# Reading a minibinder's interface with a glyoxalase

The starting design was an 89-residue helical minibinder set against a glyoxalase from Actinomycetes.

Target: MTDNTTRPDTTRPGTTPTMWRRRNDSTHLHEPRPFLRVYTPPGTLDALASSYERLLGTERDMWFAYPEKGLNLAVVGAFLLIEGTEETLAPFRATHGTLLVDSAQAYLTRLAAEGAEITDPLIKVPTGSGFTARHRDGTVIEYVEHRPTEEGL

Starting design: MKISKALRQLLYQIRYLFALLRRALRKGDREEVEDVLYAIRFVLRFYKKKMSEEEKEEADRIVEEALRLAAKGEDAAAYVERRLRELAS

Predicted structure:
């Protein structure tokens, strides 16, 4: 198994070159990885990420400038840190959590069969693919898979 | 002077990237430096498409100066923040 102690493939011409990730492929995840979402106002993300790096004793394993959504992001351990204005963050605040999974389509199929509402359809995003579902109990979860960056996203 | 939403969004987003650049430079991580520089150029081009010609020139001047400051080891993110406040006043 190759453990990427340097940067995985995050920079290619003609793709989304504004992202770096230590790991870019969730296909082999043994179990879902939850992300704790933390929202932060403009201008505050780097300081916040640094504070979590100190708290957890680890370096961030993703940075992402997402101009299409007006957001900047970082991941430190289990914390998904999202910087934006009140306007650009608003669509993301209704979700109870984010789960990184091995296959988003597999979860979508299971959730739909069990009567969950797919509130946002499965679409490609710069990190891979994702959808949002409201579970029968009312819990709203975004399911994401990570895949290497592809040209044309 | 009222700045466009595009110029405002550019400046706050690249502030983050210039902070990342300073971090990468201090670590001596040449690959990350190149990736962050590429990201800065990409984000600049993305927002410039939504700007007037006057604002495109201002954005270019700000990014060029921030890059010069970063190369000297100075706090380019703070410079970008200062320019944002000045332009938004």
């Amino acid at each position: 198994m190759t453990d990427n102690t340097t940067r995985p493939d995050t920079t290619r011409p003609g793709t989304t070159p504004t992202m770096w990730r230590r790991r870019n492929d969730s296909t082999h995840l043994h179990e879902p990885r939850p992300f704790l979402r933390v929202y932060t106002p403009p201008g505050t993300l780097d300081a916040l990420a640094s504070s979590y790096e100190r708290l957890l004793g680890t370096e961030r394993d993703m940075w992402f400038a997402y101009p299409e959504k007006g957001l900047n992001l970082a991941v430190v351990g289990a914390f998904l840190l999202i910087e934006g204005t009140e306007e650009t963050l608003a669509p993301f605040r209704a979700t109870h959590g984010t789960l990184l999974v091995d296959s988003a389509q597999a979860y979508l199929t299971r959730l739909a069969a069990e009567g969950a509402e797919i509130t946002d359809p499965l679409i490609k995003v710069p990190t891979g693919s994702g959808f949002t579902a409201r579970h029968r109990d009312g819990t709203v979860i975004e399911y994401v898979e990570h895949r290497p960056t592809e040209e044309g996203l | 002077m009222k700045i466009s939403k595009a110029l405002r969004q550019l400046l706050y987003q690249i502030r983050y990237l210039f902070a990342l650049l300073r971090r990468a430079l201090r670590k001596g991580d040449r690959e990350e430096v190149e990736d962050v520089l590429y990201a800065i150029r990409f984000v600049l081009r993305f927002y410039k498409k939504k700007m007037s010609e006057e604002e495109k020139e201002e954005a270019d001047r700000i990014v060029e100066e921030a890059l010069r400051l970063a190369a000297k080891g100075e706090d380019a993110a703070a410079y970008v923040e200062r320019r944002l406040r000045e332009l938004a006043s």

Every structure and binding outcome here comes from computation rather than experiment.

The binder's first helix lay across the target's strand residues Trp63, Ala65 and Asn72 and reached its helical Leu45 and Asp46. The second helix also covered Trp63, along with target loops bearing Pro17, Thr18, Pro67 and Glu68. All swaps below were made in the binder.

## 1. R23Q+D35L

Arg23, on helix 1, formed a salt bridge with the target's Glu53 and leaned on its like-charged Arg60. Asp35, on helix 2, rested against target Trp63. Put simply, the pair was predicted to make the binder stick much less tightly. No reliable pose emerged, and neither swap could be blamed separately.

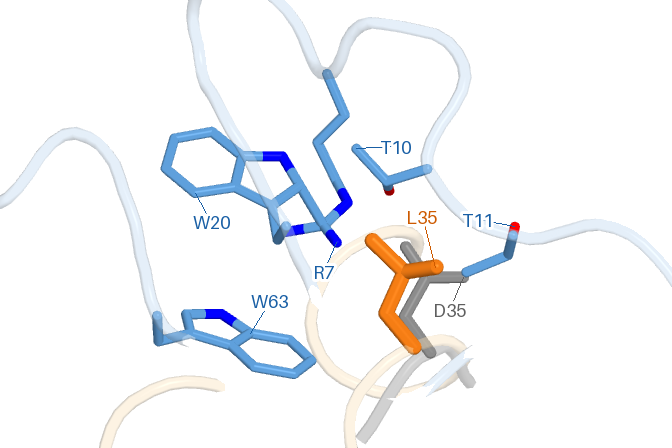
D35L overlaid on the earlier pose near target Trp20 and Trp63, with the old side chain gray, the new one orange and target residues blue. Throughout, dashed lines are the polar contacts of just the one model drawn; only those that persist from model to model count as bonds in the text.

## 2. Y16H+L17F

On helix 1, Tyr16 nestled among the target's Leu45, Asp46, Trp63 and Asn72 and hydrogen-bonded to its Leu73 backbone; Leu17 touched target Ala65. Next to the starting design, this variant bound far worse in the prediction. Its placement was uncertain. Histidine's polarity or phenylalanine's bulk might have been responsible.

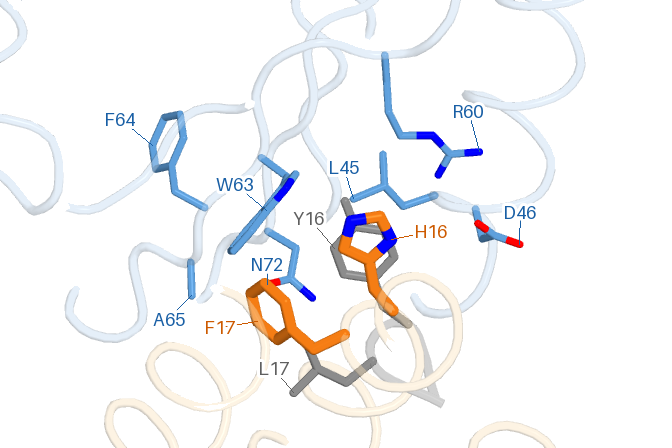
Y16H+L17F near target Leu45, Trp63, Ala65 and Asn72.

## 3. Y16F

This swap removed only the Tyr16 hydroxyl, which bonded to the target's Leu73 backbone. The variant was predicted to bind more avidly than the starting design and became the best design so far.

Phe16 kept the same packing partners, though the hydroxyl's bond disappeared, as did one from binder Arg15 to the target's Gly43 backbone. Perhaps burying the hydroxyl had cost more than its bond repaid.

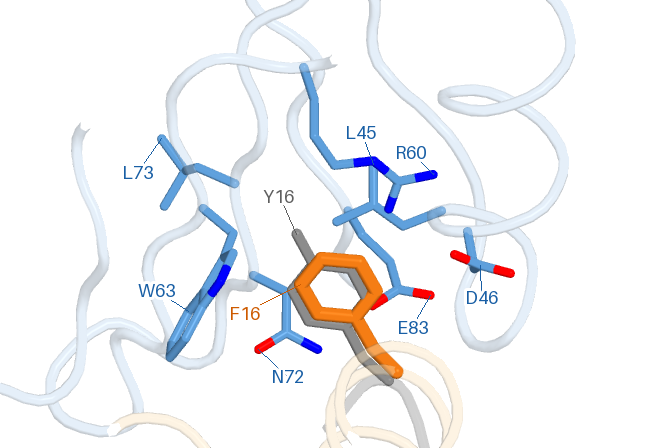
Y16F among target Leu45, Asp46, Trp63, Asn72 and Leu73.

## 4. E31R

The change reversed the charge of Glu31, a helix 2 residue with no stable target contact. The computed hold was neither tighter nor looser, and the swap was not kept. Arg31 reached target Thr10, apparently too peripheral a contact to matter.

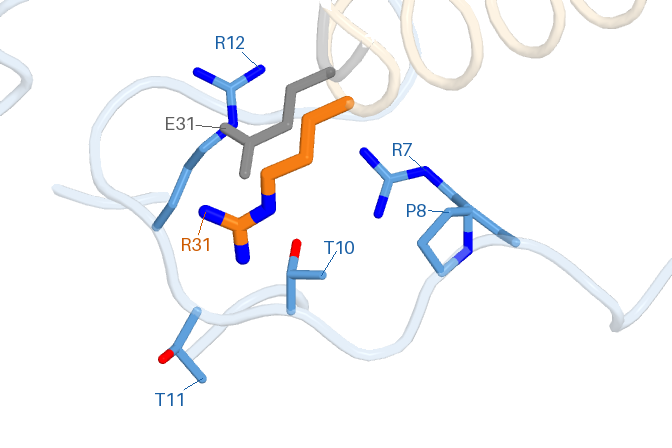
E31R near target Thr10 and Arg12.

## 5. R23Q

Here Arg23, salt-bridged to target Glu53, became neutral glutamine without an accompanying swap. In plain terms, the modelled binder stuck far less tightly. It had no dependable pose, possibly because the salt bridge was gone. This swap could therefore have accounted for design 1, leaving D35L's effect unknown.

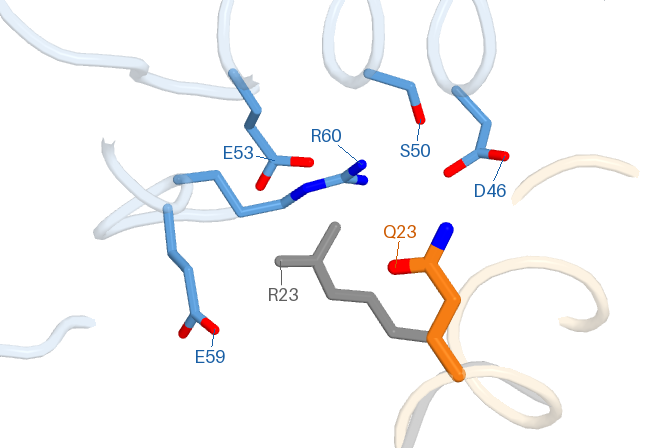
R23Q overlaid on the earlier pose near target Glu53 and Arg60.

## 6. R23H

The same arginine, lying by the target's Glu53 and Arg60, became histidine. Beside the best design so far, this variant was predicted to bind about equally well, and Arg23 stayed.

His23 hydrogen-bonded to target Asp46 instead. The Glu53 bridge was thus replaceable, perhaps provided another acidic partner was engaged. Why glutamine could not do likewise was unclear.

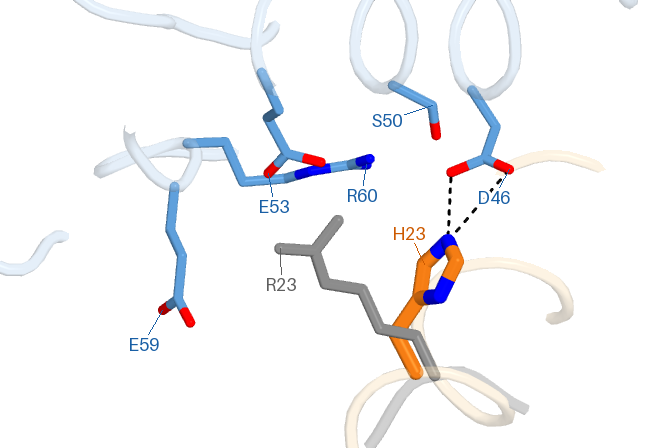
R23H near target Asp46, Glu53 and Arg60.

## 7. L17V

Leu17, now touching both Trp63 and Ala65 on the target, was shortened to valine. The variant was expected to bind far less avidly than the best design so far. No convincing pose was found. Valine may have failed to reach the strand, and its branching near the backbone suits helices less well.

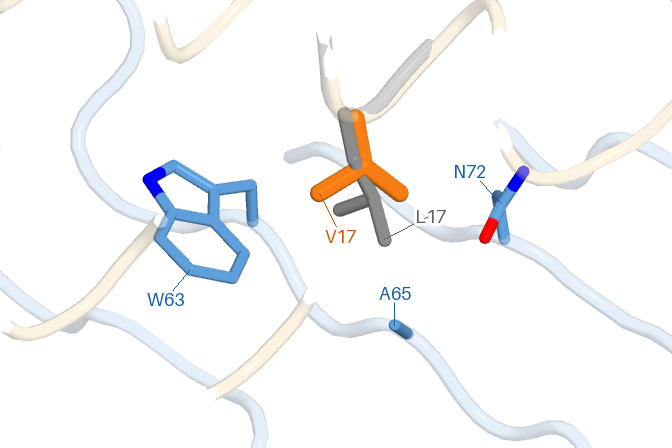
L17V overlaid on the earlier pose near target Trp63 and Ala65.

## 8. Q13T

Threonine replaced Gln13 of helix 1, which lay against target Pro67 and hydrogen-bonded to Asn72 and the Leu71 backbone. The predicted hold became much looser.

Thr13 still bonded to Asn72, but the binder shifted, and its Leu17, Asp35 and Phe42 lost contacts with target Ala65, Trp63 and Pro67, respectively. Glutamine's longer reach probably helped keep both helices in position.

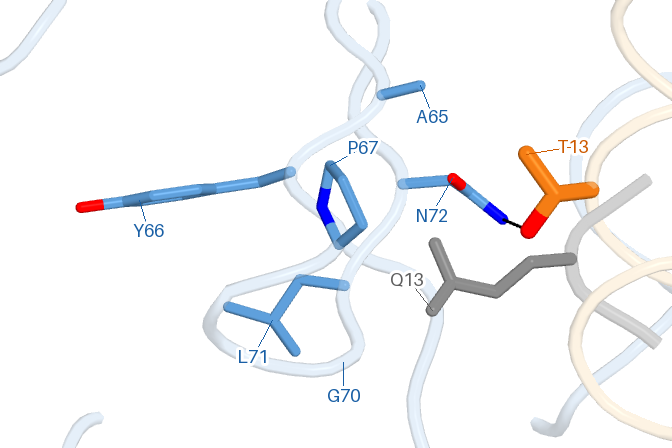
Q13T near target Pro67, Leu71 and Asn72.

## 9. R23E

Arg23, the partner of target Glu53, was given the opposite charge. Simply put, the binder was predicted to stick far less tightly. No trustworthy pose formed. Repulsion from the target's acidic Asp46, Glu53 and Glu59 plausibly outweighed any attraction to its Arg60.

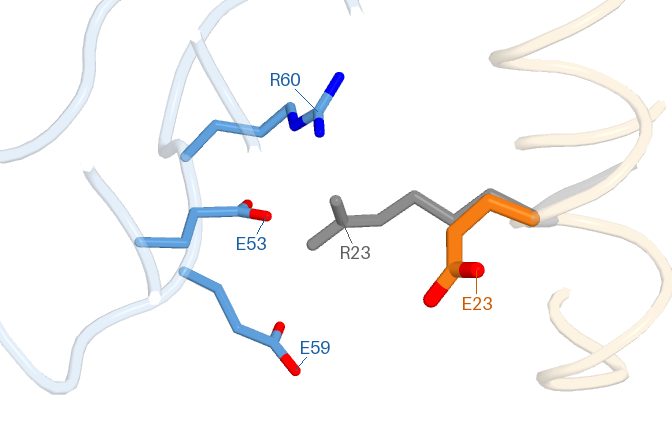
R23E overlaid on the earlier pose near target Glu53, Glu59 and Arg60.

## 10. K27Y

Lys27, on helix 1, only grazed target Glu59 before becoming tyrosine. Compared with the best design so far, modelled binding was far worse. The pose was unresolved, and so faint a contact did not explain the drop, although losing a positive charge near an acidic patch might have contributed.

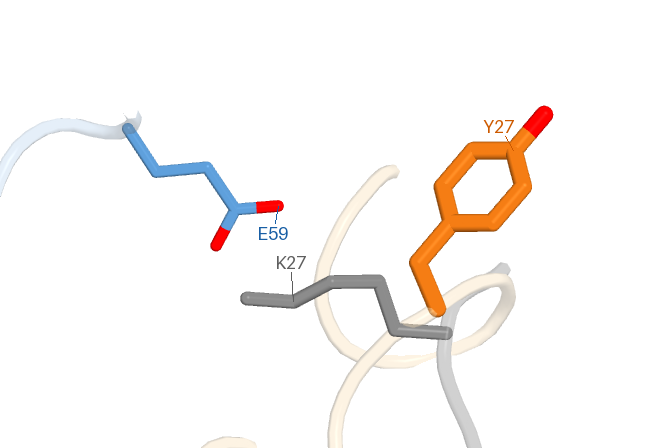
K27Y overlaid on the earlier pose near target Glu59.

## 11. F42Y

This swap added a hydroxyl to Phe42, which sat on helix 2 against the target's Thr18 and Pro67. The variant was predicted to bind more avidly and became the best design so far, carrying Y16F+F42Y.

Tyr42 packed against Pro67 and Glu68 and hydrogen-bonded to the latter, while binder Arg15 regained its bond to target Gly43. Unlike at position 16, a hydroxyl seemed to pay here, probably because it met a carboxylate.

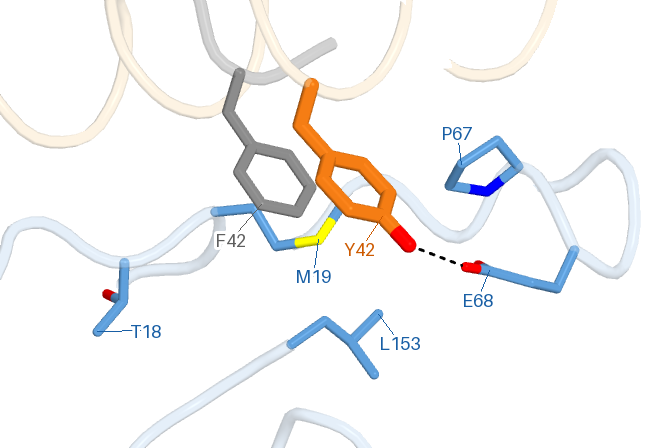
F42Y near target Thr18, Pro67 and Glu68.

## 12. E34L

Leucine replaced Glu34, which brushed target Pro17 from helix 2. The computed hold was essentially unchanged, so Glu34 remained. Leu34 settled against Pro17, but binder Arg15 again lost its bond to target Gly43. Extra nonpolar contact at this edge apparently bought little.

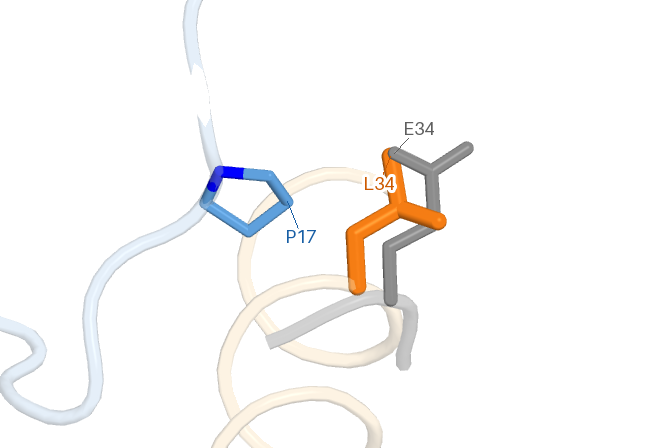
E34L beside target Pro17.

## 13. Y38F

Tyr38, on helix 2 against the target's Pro17 and Thr18, gave up its hydroxyl. In short, the binder was predicted to stick about as before, and the swap was set aside. Phe38 only skimmed Pro17, suggesting that this packing contributed little.

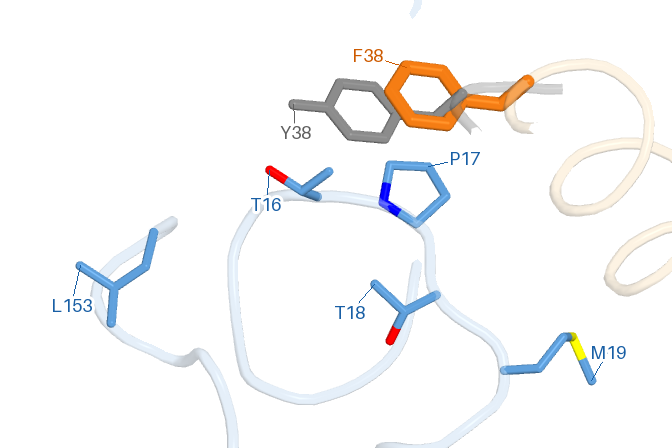
Y38F near target Pro17 and Thr18.

## 14. Y42M

Methionine replaced Tyr42, which lay on the target's Pro67 and Glu68 and hydrogen-bonded to Glu68. Against the best design so far, the variant bound far worse in the model. Met42 touched only target Thr18. Since phenylalanine and tyrosine had both reached Pro67, the ring probably mattered as well as the hydroxyl.

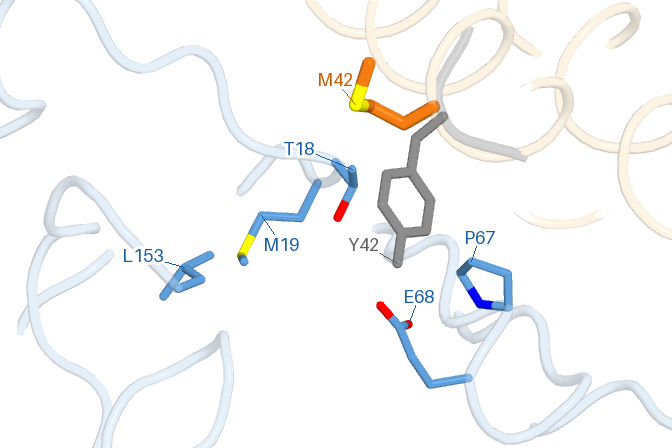
Y42M near target Thr18, Pro67 and Glu68.

## 15. L20V+F46Y

Leu20, on helix 1, touched target Trp63, while Phe46, on helix 2, lay against target Pro67 and Glu68. The variant was expected to bind more avidly than the best design so far, and both swaps were kept.

Val20 and Tyr46 retained those partners. Elsewhere, binder Arg23 traded its salt bridge with target Glu53 for one with Asp46 and stopped packing against Arg60, while binder Glu32 gained packing against Trp63. A subtle resettling may have helped, but neither swap could be credited alone.

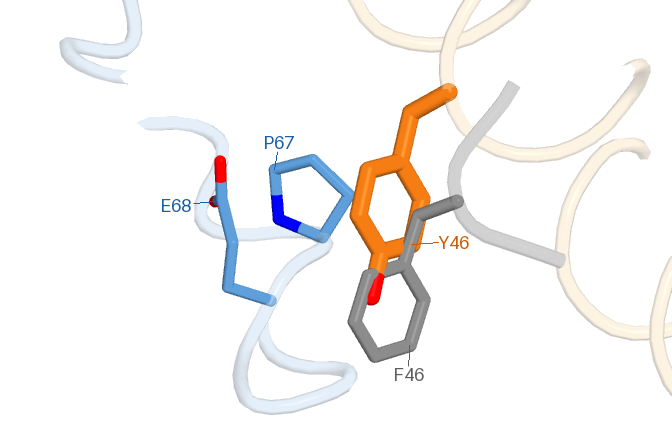
F46Y beside target Pro67 and Glu68.

## What this target wants from a binder

The best design overall carried Y16F+L20V+F42Y+F46Y. Its interface was confidently modelled, and its predicted binding was far better than the starting design's.

Final design: MKISKALRQLLYQIRFLFAVLRRALRKGDREEVEDVLYAIRYVLRYYKKKMSEEEKEEADRIVEEALRLAAKGEDAAAYVERRLRELAS

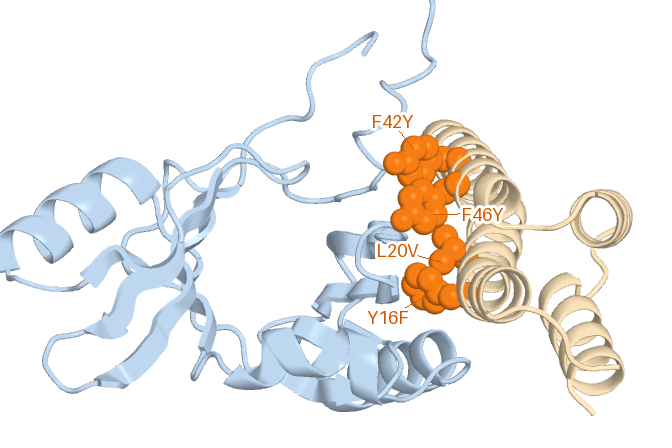
The final complex, with the target pale blue, the binder pale orange and the changed side chains as orange spheres.

On helix 1, the predictions favored Gln13 bonding to the target's Leu71 and Asn72, phenylalanine at 16 between its Leu45 and Trp63, and leucine at 17 over Trp63 and Ala65. Near the target's acidic patch, they favored keeping Lys27 and having arginine or histidine at 23.

On helix 2, they favored tyrosine at 42, with its ring against target Pro67 and a hydrogen bond to Glu68. Tyr46 and Val20 were supported only as a pair, and the swaps at 31, 34 and 38 made little difference.

The predictions argued against shortening 13 or 17, placing glutamine or glutamate at 23, putting tyrosine at 27, and removing the ring at 42.